Designing a minibinder against a CheY-like receiver domain

The binder covers a surface made of an exposed edge strand of the target, the helices beside it and their connecting loops. The target is CheY, or a CheY-like receiver domain, from Pseudomonadota, and the binder is a 66-residue miniprotein. All structures and binding effects here are computed predictions, and none is an experimental measurement.

Target sequence: MHSAESFKVLLVEPSNLLRRTVSLTVRGLGTAEITEAATYQTAQQVCERRGFDGVVVAVEWPQPVNESRGLTLIQQIRMGQSASAAAIPIAVLVESCNAELLGVLRSCGVSRILIKPFRVRDVIDTIDSMRELAGVATAR

Starting binder: MIKWVKVEVNWGGDEFIIYASEEKIEEFLKAVEVLKAYPDKDDEDITNVWVRLLGEPALFSIKPIN

Modelled complex:
Amino acid sequence: MHSAESFKVLLVEPSNLLRRTVSLTVRGLGTAEITEAATYQTAQQVCERRGFDGVVVAVEWPQPVNESRGLTLIQQIRMGQSASAAAIPIAVLVESCNAELLGVLRSCGVSRILIKPFRVRDVIDTIDSMRELAGVATAR
Amino acid sequence: MIKWVKVEVNWGGDEFIIYASEEKIEEFLKAVEVLKAYPDKDDEDITNVWVRLLGEPALFSIKPIN
Repeated sequence: MHSAESFKVLLVEPSNLLRRTVSLTVRGLGTAEITEAATYQTAQQVCERRGFDGVVVAVEWPQPVNESRGLTLIQQIRMGQSASAAAIPIAVLVESCNAELLGVLRSCGVSRILIKPFRVRDVIDTIDSMRELAGVATAR
Repeated sequence: MIKWVKVEVNWGGDEFIIYASEEKIEEFLKAVEVLKAYPDKDDEDITNVWVRLLGEPALFSIKPIN
């Protein structure tokens, strides 16, 4: 008999202050179980071993030449190359969003975009919306 | 004083919720206009991009829908 009550979120954000502030707030509110990753390498390793119900990931655009970053992680999840279901909700944190990036994010099934600077409450609201979507789907 | 906005963009039925400062949302909306200005025959969805403010803006003047 398994427990299905916690909503598991992976937060991938290199900024220590932003990542820690979001995680502490979410844990204090009890709305989700947060796993933090400060690097994309850590995030990839964790996603291979552990399934998540949602992902919030920093995306760099344009992506550095010959480097796997946040977009690579998203693509791996969508292609079924992680322990998470391919269709989980994914939100991105970006410095700016031009037309090219918006099109790329659409093609990756990203539906939530937070443009820096943003408030911690905006990330909380995003996670809550992910949880509501998962709750509707799970309740069947 | 920074004004914070939440915006829905719908692109051919695909919903995006955008959180941004007022300054950054103006830059983002320019990006949306670039999408609408480059119609591609292979992407017929580009003509169906809609933007809607979520909640009541204090200083934001974009058209909410249509």

At the outset, the binder's second strand pairs with the target's backbone at S111, I113 and I115. Each variant makes one replacement in the template, meaning the best design so far, and is compared with it. Replaced residues always belong to the binder.

1. What does A20M, in the binder's second strand, do? Prediction: The variant is predicted to bind better and becomes the template. Methionine keeps alanine's contact with target I115, and its longer nonpolar chain may cover that residue more fully. Binder E15 and K24 gain hydrogen bonds to target R112 and K116, while some contacts go, including binder K6's salt bridge to target D125, so the cause may not be purely local.

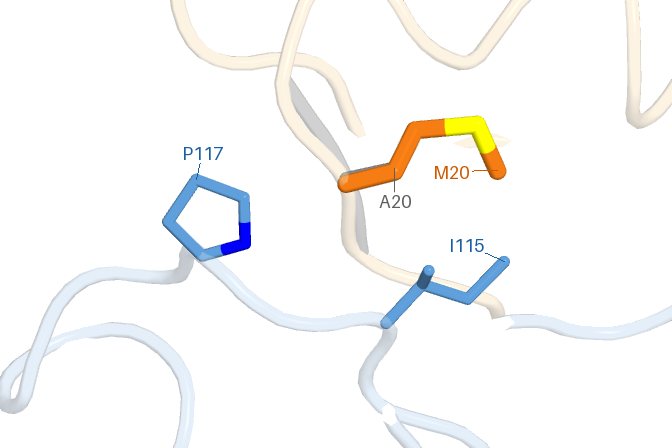
A20M near target I115 and P117, with the old side chain in gray, the new one in orange and the target's residues in blue. Here and below, any dashes link polar atoms that lie close in one sampled model; the text counts only contacts that most of the models share.

2. How does A31M, in the binder's first helix, fare? Prediction: It is predicted to bind worse, so A31 stays. Alanine rests against target N98 and A99, and methionine reaches L102 as well. However, binder F28 and L35 lose L102, and binder V34 loses A99. The larger side chain may crowd out its neighbours.

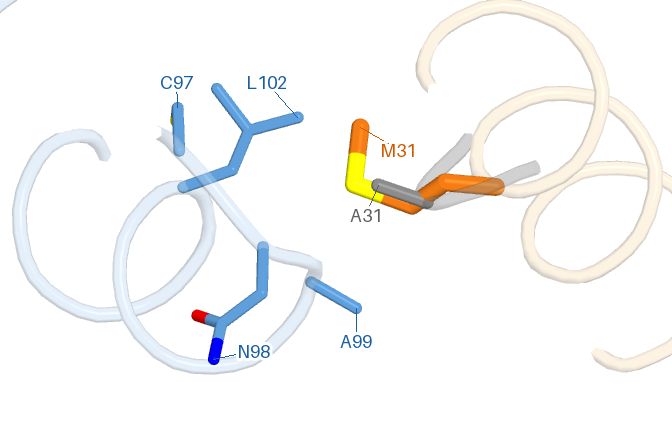
A31M beside target C97, N98, A99 and L102.

3. What follows from F16Y, in the second strand? Prediction: The variant is predicted to bind about as well as the template, which is kept. Both rings lie against target R106 and S111. Tyrosine's hydroxyl allows an added hydrogen bond to R106, perhaps worth little where water offers the same bonding.

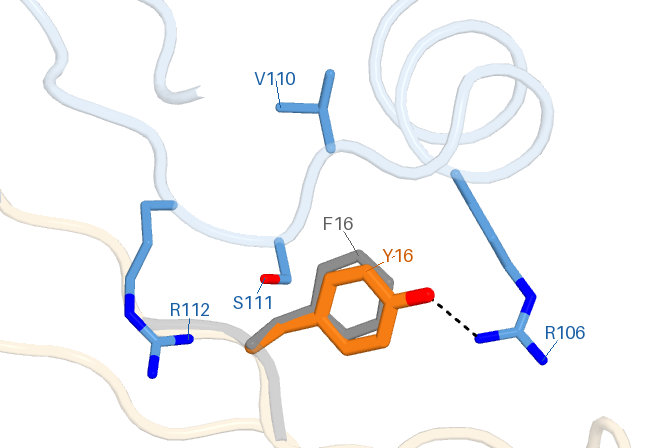
F16Y with target R106, V110, S111 and R112.

4. Does E44D, in a binder loop, change anything? Prediction: This variant is predicted to bind worse and is set aside. Glutamate only grazes target R106, and the shorter aspartate has no consistent target contact. Binder W4 loses target P117 and F118, and binder E15 loses its bond to target R112, while binder W11 and F16 gain contacts. The effect may be indirect, as the contacts at position 44 hardly explain it.

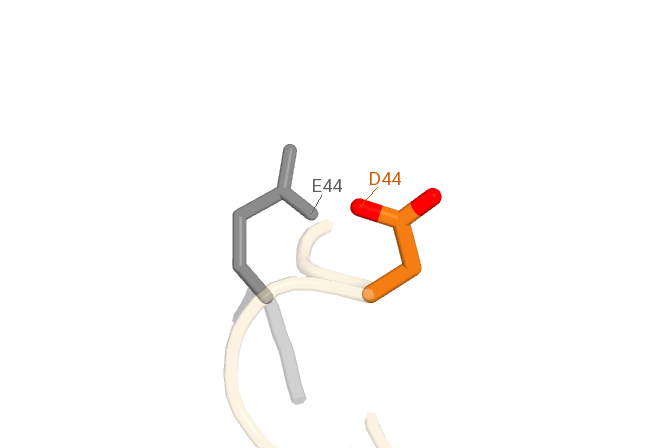
E44D, with the old binder laid onto the new pose and no target residue near enough to draw.

5. What happens with F16S in the second strand? Prediction: Serine is predicted to bind worse, and phenylalanine remains. The ring meets target R106 and S111, whereas serine only brushes V110 and S111. Binder E15 also loses its hydrogen bond to target R112. A small polar group probably cannot cover the surface the ring does.

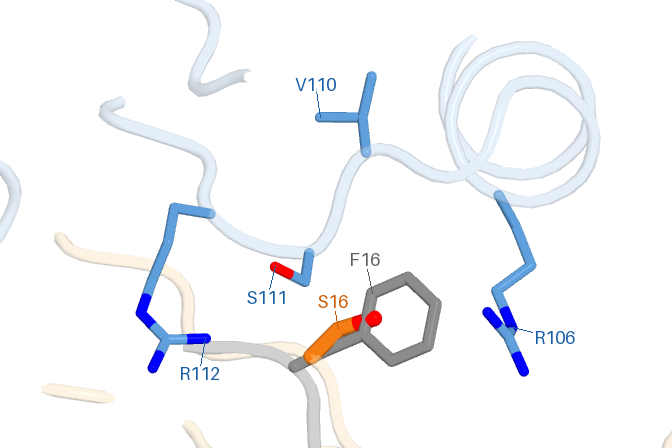
F16S near target R106, V110, S111 and R112.

6. How does A31I, in the first helix, compare? Prediction: The model has it binding worse, leaving the template unchanged. Isoleucine touches target N98 and A99 just as alanine does, and binder F16 gains target L102, so the contacts do not account for the decline. Taken with A31M, the result suggests that this position has little room for bulk.

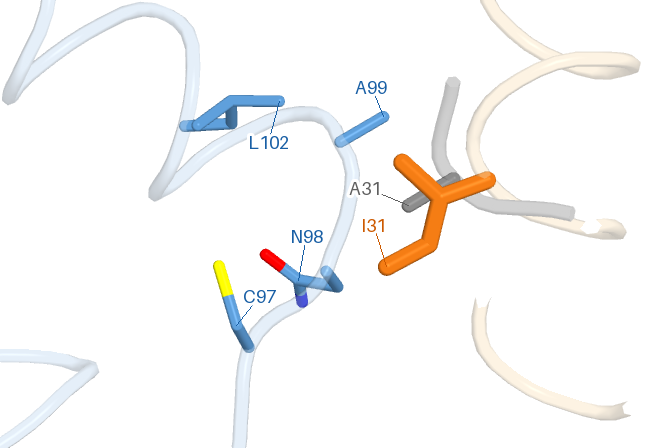
A31I alongside target C97, N98, A99 and L102.

7. What is the effect of I18M, in the second strand? Prediction: It is predicted to bind worse and is not carried forward. Methionine retains isoleucine's contacts with target I113 and I115 and adds C97. Binder W11 and F16 gain contacts too, though binder E15 loses its bond to target R112. Isoleucine's compact, branched shape may suit both the strand and this nonpolar patch better than a flexible chain does.

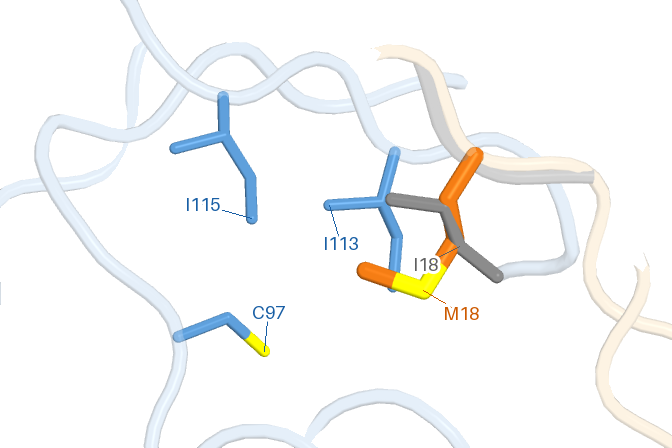
I18M with target C97, I113 and I115.

8. What does F16D do in the second strand? Prediction: The variant is predicted to bind much worse, so F16 stays. Aspartate keeps the contact with target S111 but loses R106, forming no salt bridge despite their opposite charges. Binder L35 picks up target G103. Removing the ring and placing a charge beside a partly nonpolar surface probably both carry a cost.

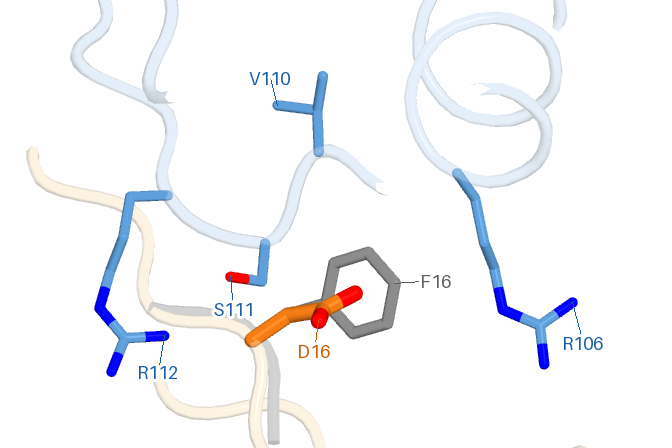
F16D beside target R106, V110, S111 and R112.

9. Where does I18Y, also in the second strand, lead? Prediction: Tyrosine is predicted to bind much worse, and the template stands. Isoleucine nestles against target I113 and I115, but the variant cannot be placed reliably on the target, so its contacts are unknown. A large ring with a polar tip may not fit this close to the paired strands.

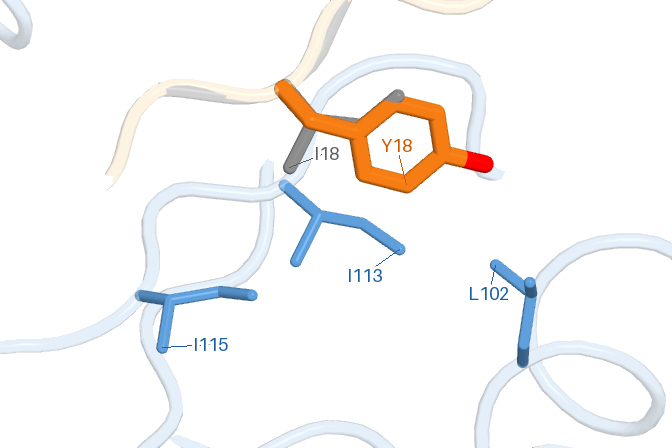
I18Y with target L102, I113 and I115.

10. How does K24S, in the first helix, turn out? Prediction: Predicted binding is essentially unchanged, and K24 is retained. Lysine hydrogen-bonds to the backbone of target E95 and K116 and leans on I115, while serine only skims I115 and K116. Those bonds seem to add little, perhaps because holding a flexible lysine still offsets their benefit.

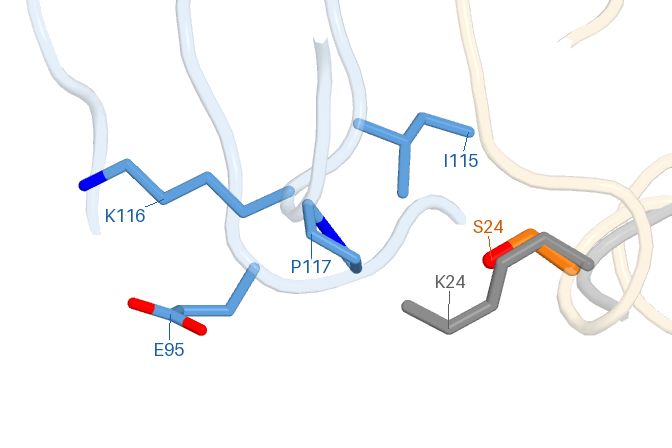
K24S near target E95, I115, K116 and P117.

11. What comes of F28Q, in the first helix? Prediction: The variant is predicted to bind much better and becomes the template, carrying A20M with it. Phenylalanine touches target L102, whereas glutamine's amide hydrogen-bonds to the backbone of target C97. The binder shifts, bringing its W11, D14 and F16 against target G103, R106 and L102, respectively. Binder E15 and K24 lose their bonds to target R112 and K116, and binder A31 leaves target N98. The gain may come from both the new hydrogen bond and the resettled interface.

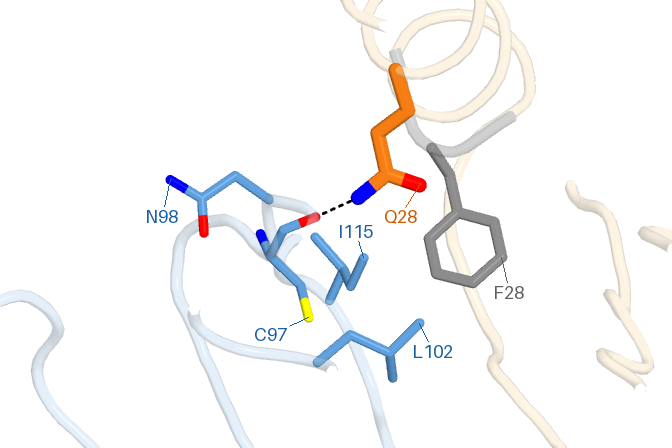
F28Q with target C97, N98, L102 and I115.

12. Does Y19F, in the second strand, make a difference? Prediction: It is predicted to bind about equally well, so tyrosine stays. Both residues form backbone hydrogen bonds with target I113 and I115 and lie against L114 and D122. The hydroxyl appears dispensable, since the ring and main chain supply these contacts.

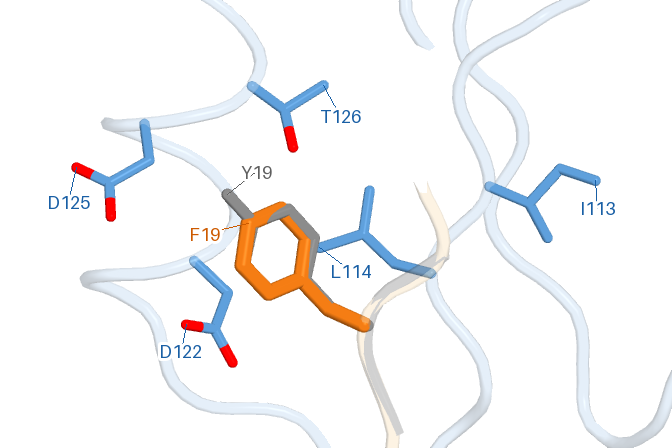
Y19F beside target I113, L114, D122, D125 and T126.

13. What is the result of E56A, in the binder's fifth strand? Prediction: Modelled binding is much the same, and the template is kept. Glutamate forms a salt bridge with target R106, while alanine makes no lasting target contact. Binder N66 also loses its hydrogen bond to target R119. The bridge may be expendable because binder D14 also pairs with R106.

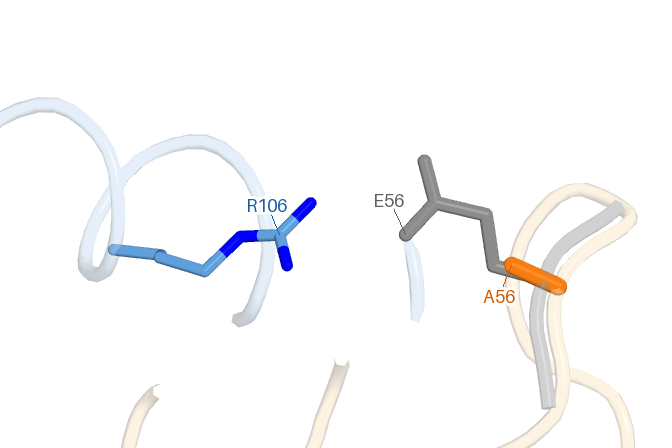
E56A and target R106.

14. How does I17T, in the second strand, perform? Prediction: The variant is predicted to bind neither better nor worse and is not adopted. Threonine loses isoleucine's contact with target R112 but preserves the backbone hydrogen bonds to S111 and I113. Both side chains are branched and favor strands, so maintaining the pairing may be what counts.

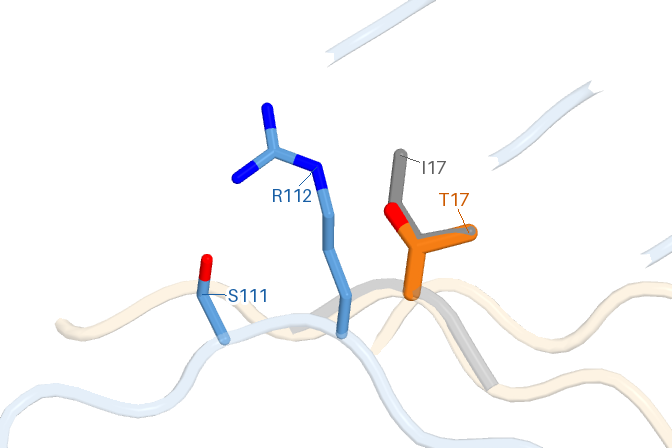
I17T with target S111 and R112.

15. What about G12M, in a binder loop? Prediction: No real change in binding is predicted, and G12 remains. Glycine is only marginally in contact with target R106, and methionine finds no regular partner on the target. The added side chain probably contributes no useful binding surface.

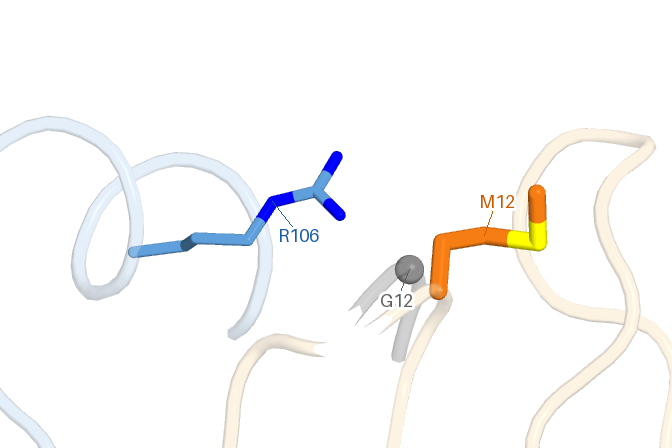
G12M near target R106.

16. What does I65T, near the binder's C terminus, bring? Prediction: It is predicted to bind about the same, so the template holds. Isoleucine lies against target R119. Threonine instead hydrogen-bonds to R119 and, through backbone atoms, to both R119 and R121, while binder N66 loses its bond to R119. This looks like an even exchange at the rim of the interface.

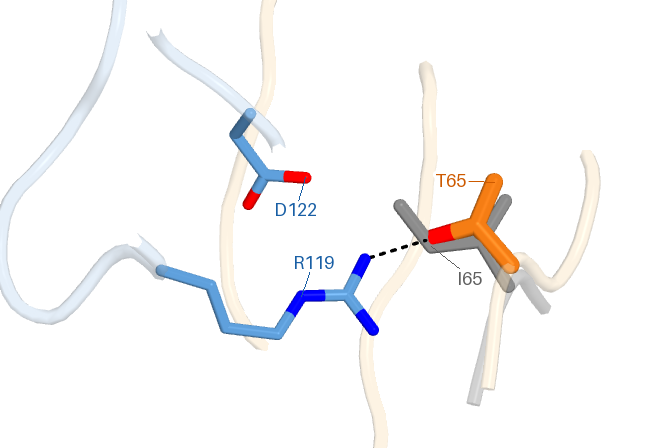
I65T with target R119 and D122.

17. How does F16S fare in the template that now contains Q28? Prediction: Here it is predicted to bind much worse, and F16 is kept. The ring spans target L102, R106, V110 and S111, of which serine retains only S111. Binder E56 also loses its salt bridge to target R106, though E56A suggests that this matters little. The penalty may exceed that in variant 5 because the ring now covers more nonpolar surface.

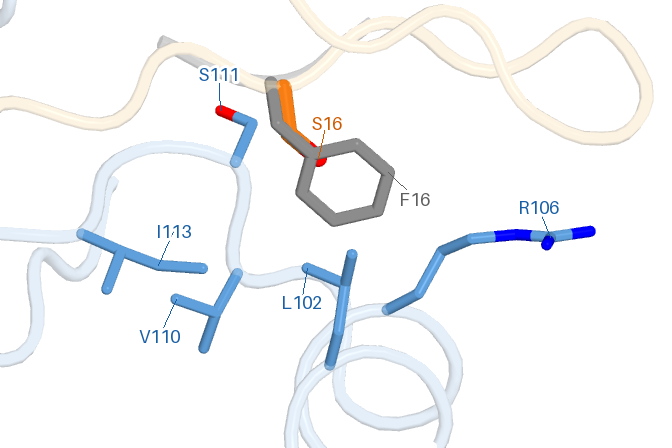
F16S with target L102, R106, V110, S111 and I113.

The best design overall is variant 11, which combines A20M and F28Q. It is predicted to bind much better than the starting binder, and its interface is modelled with confidence.

Final binder: MIKWVKVEVNWGGDEFIIYMSEEKIEEQLKAVEVLKAYPDKDDEDITNVWVRLLGEPALFSIKPIN

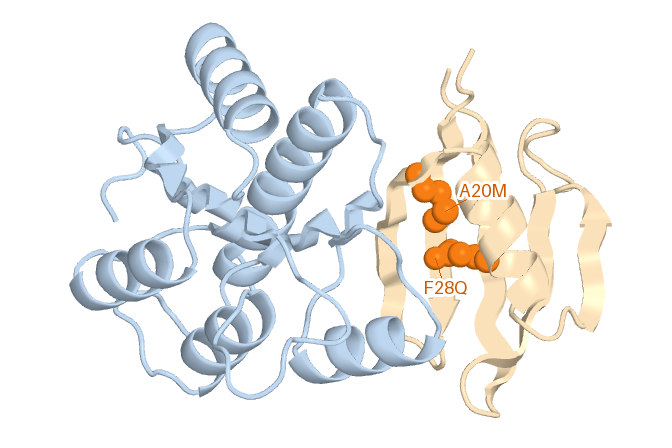
The whole final complex, with the target in pale blue, the binder in pale orange and the side chains that differ from the start as orange spheres.

For this target, the predictions favor a binder strand whose positions 17 and 19 pair with the backbone of target S111, I113 and I115, with nonpolar side chains alongside. Position 16 does best with an aromatic ring, which in the final design covers target L102, R106 and V110. Position 18 favors isoleucine against target I113 and I115, and position 20 favors methionine over alanine against I115. In the binder's first helix, glutamine at 28 offers a hydrogen bond to the backbone of target C97. Binder W4, W11 and D14 also contact the target, but they are never replaced, so their importance is untested.

The predictions argue against small polar or acidic residues at 16, methionine or tyrosine at 18, and aspartate at 44, and against enlarging A31, at least before the F28Q shift. The replacements tried at 12, 17, 19, 24, 56 and 65 make little difference. An extra hydrogen bond or contact does not by itself improve predicted binding, and the fit of the whole interface appears to matter more.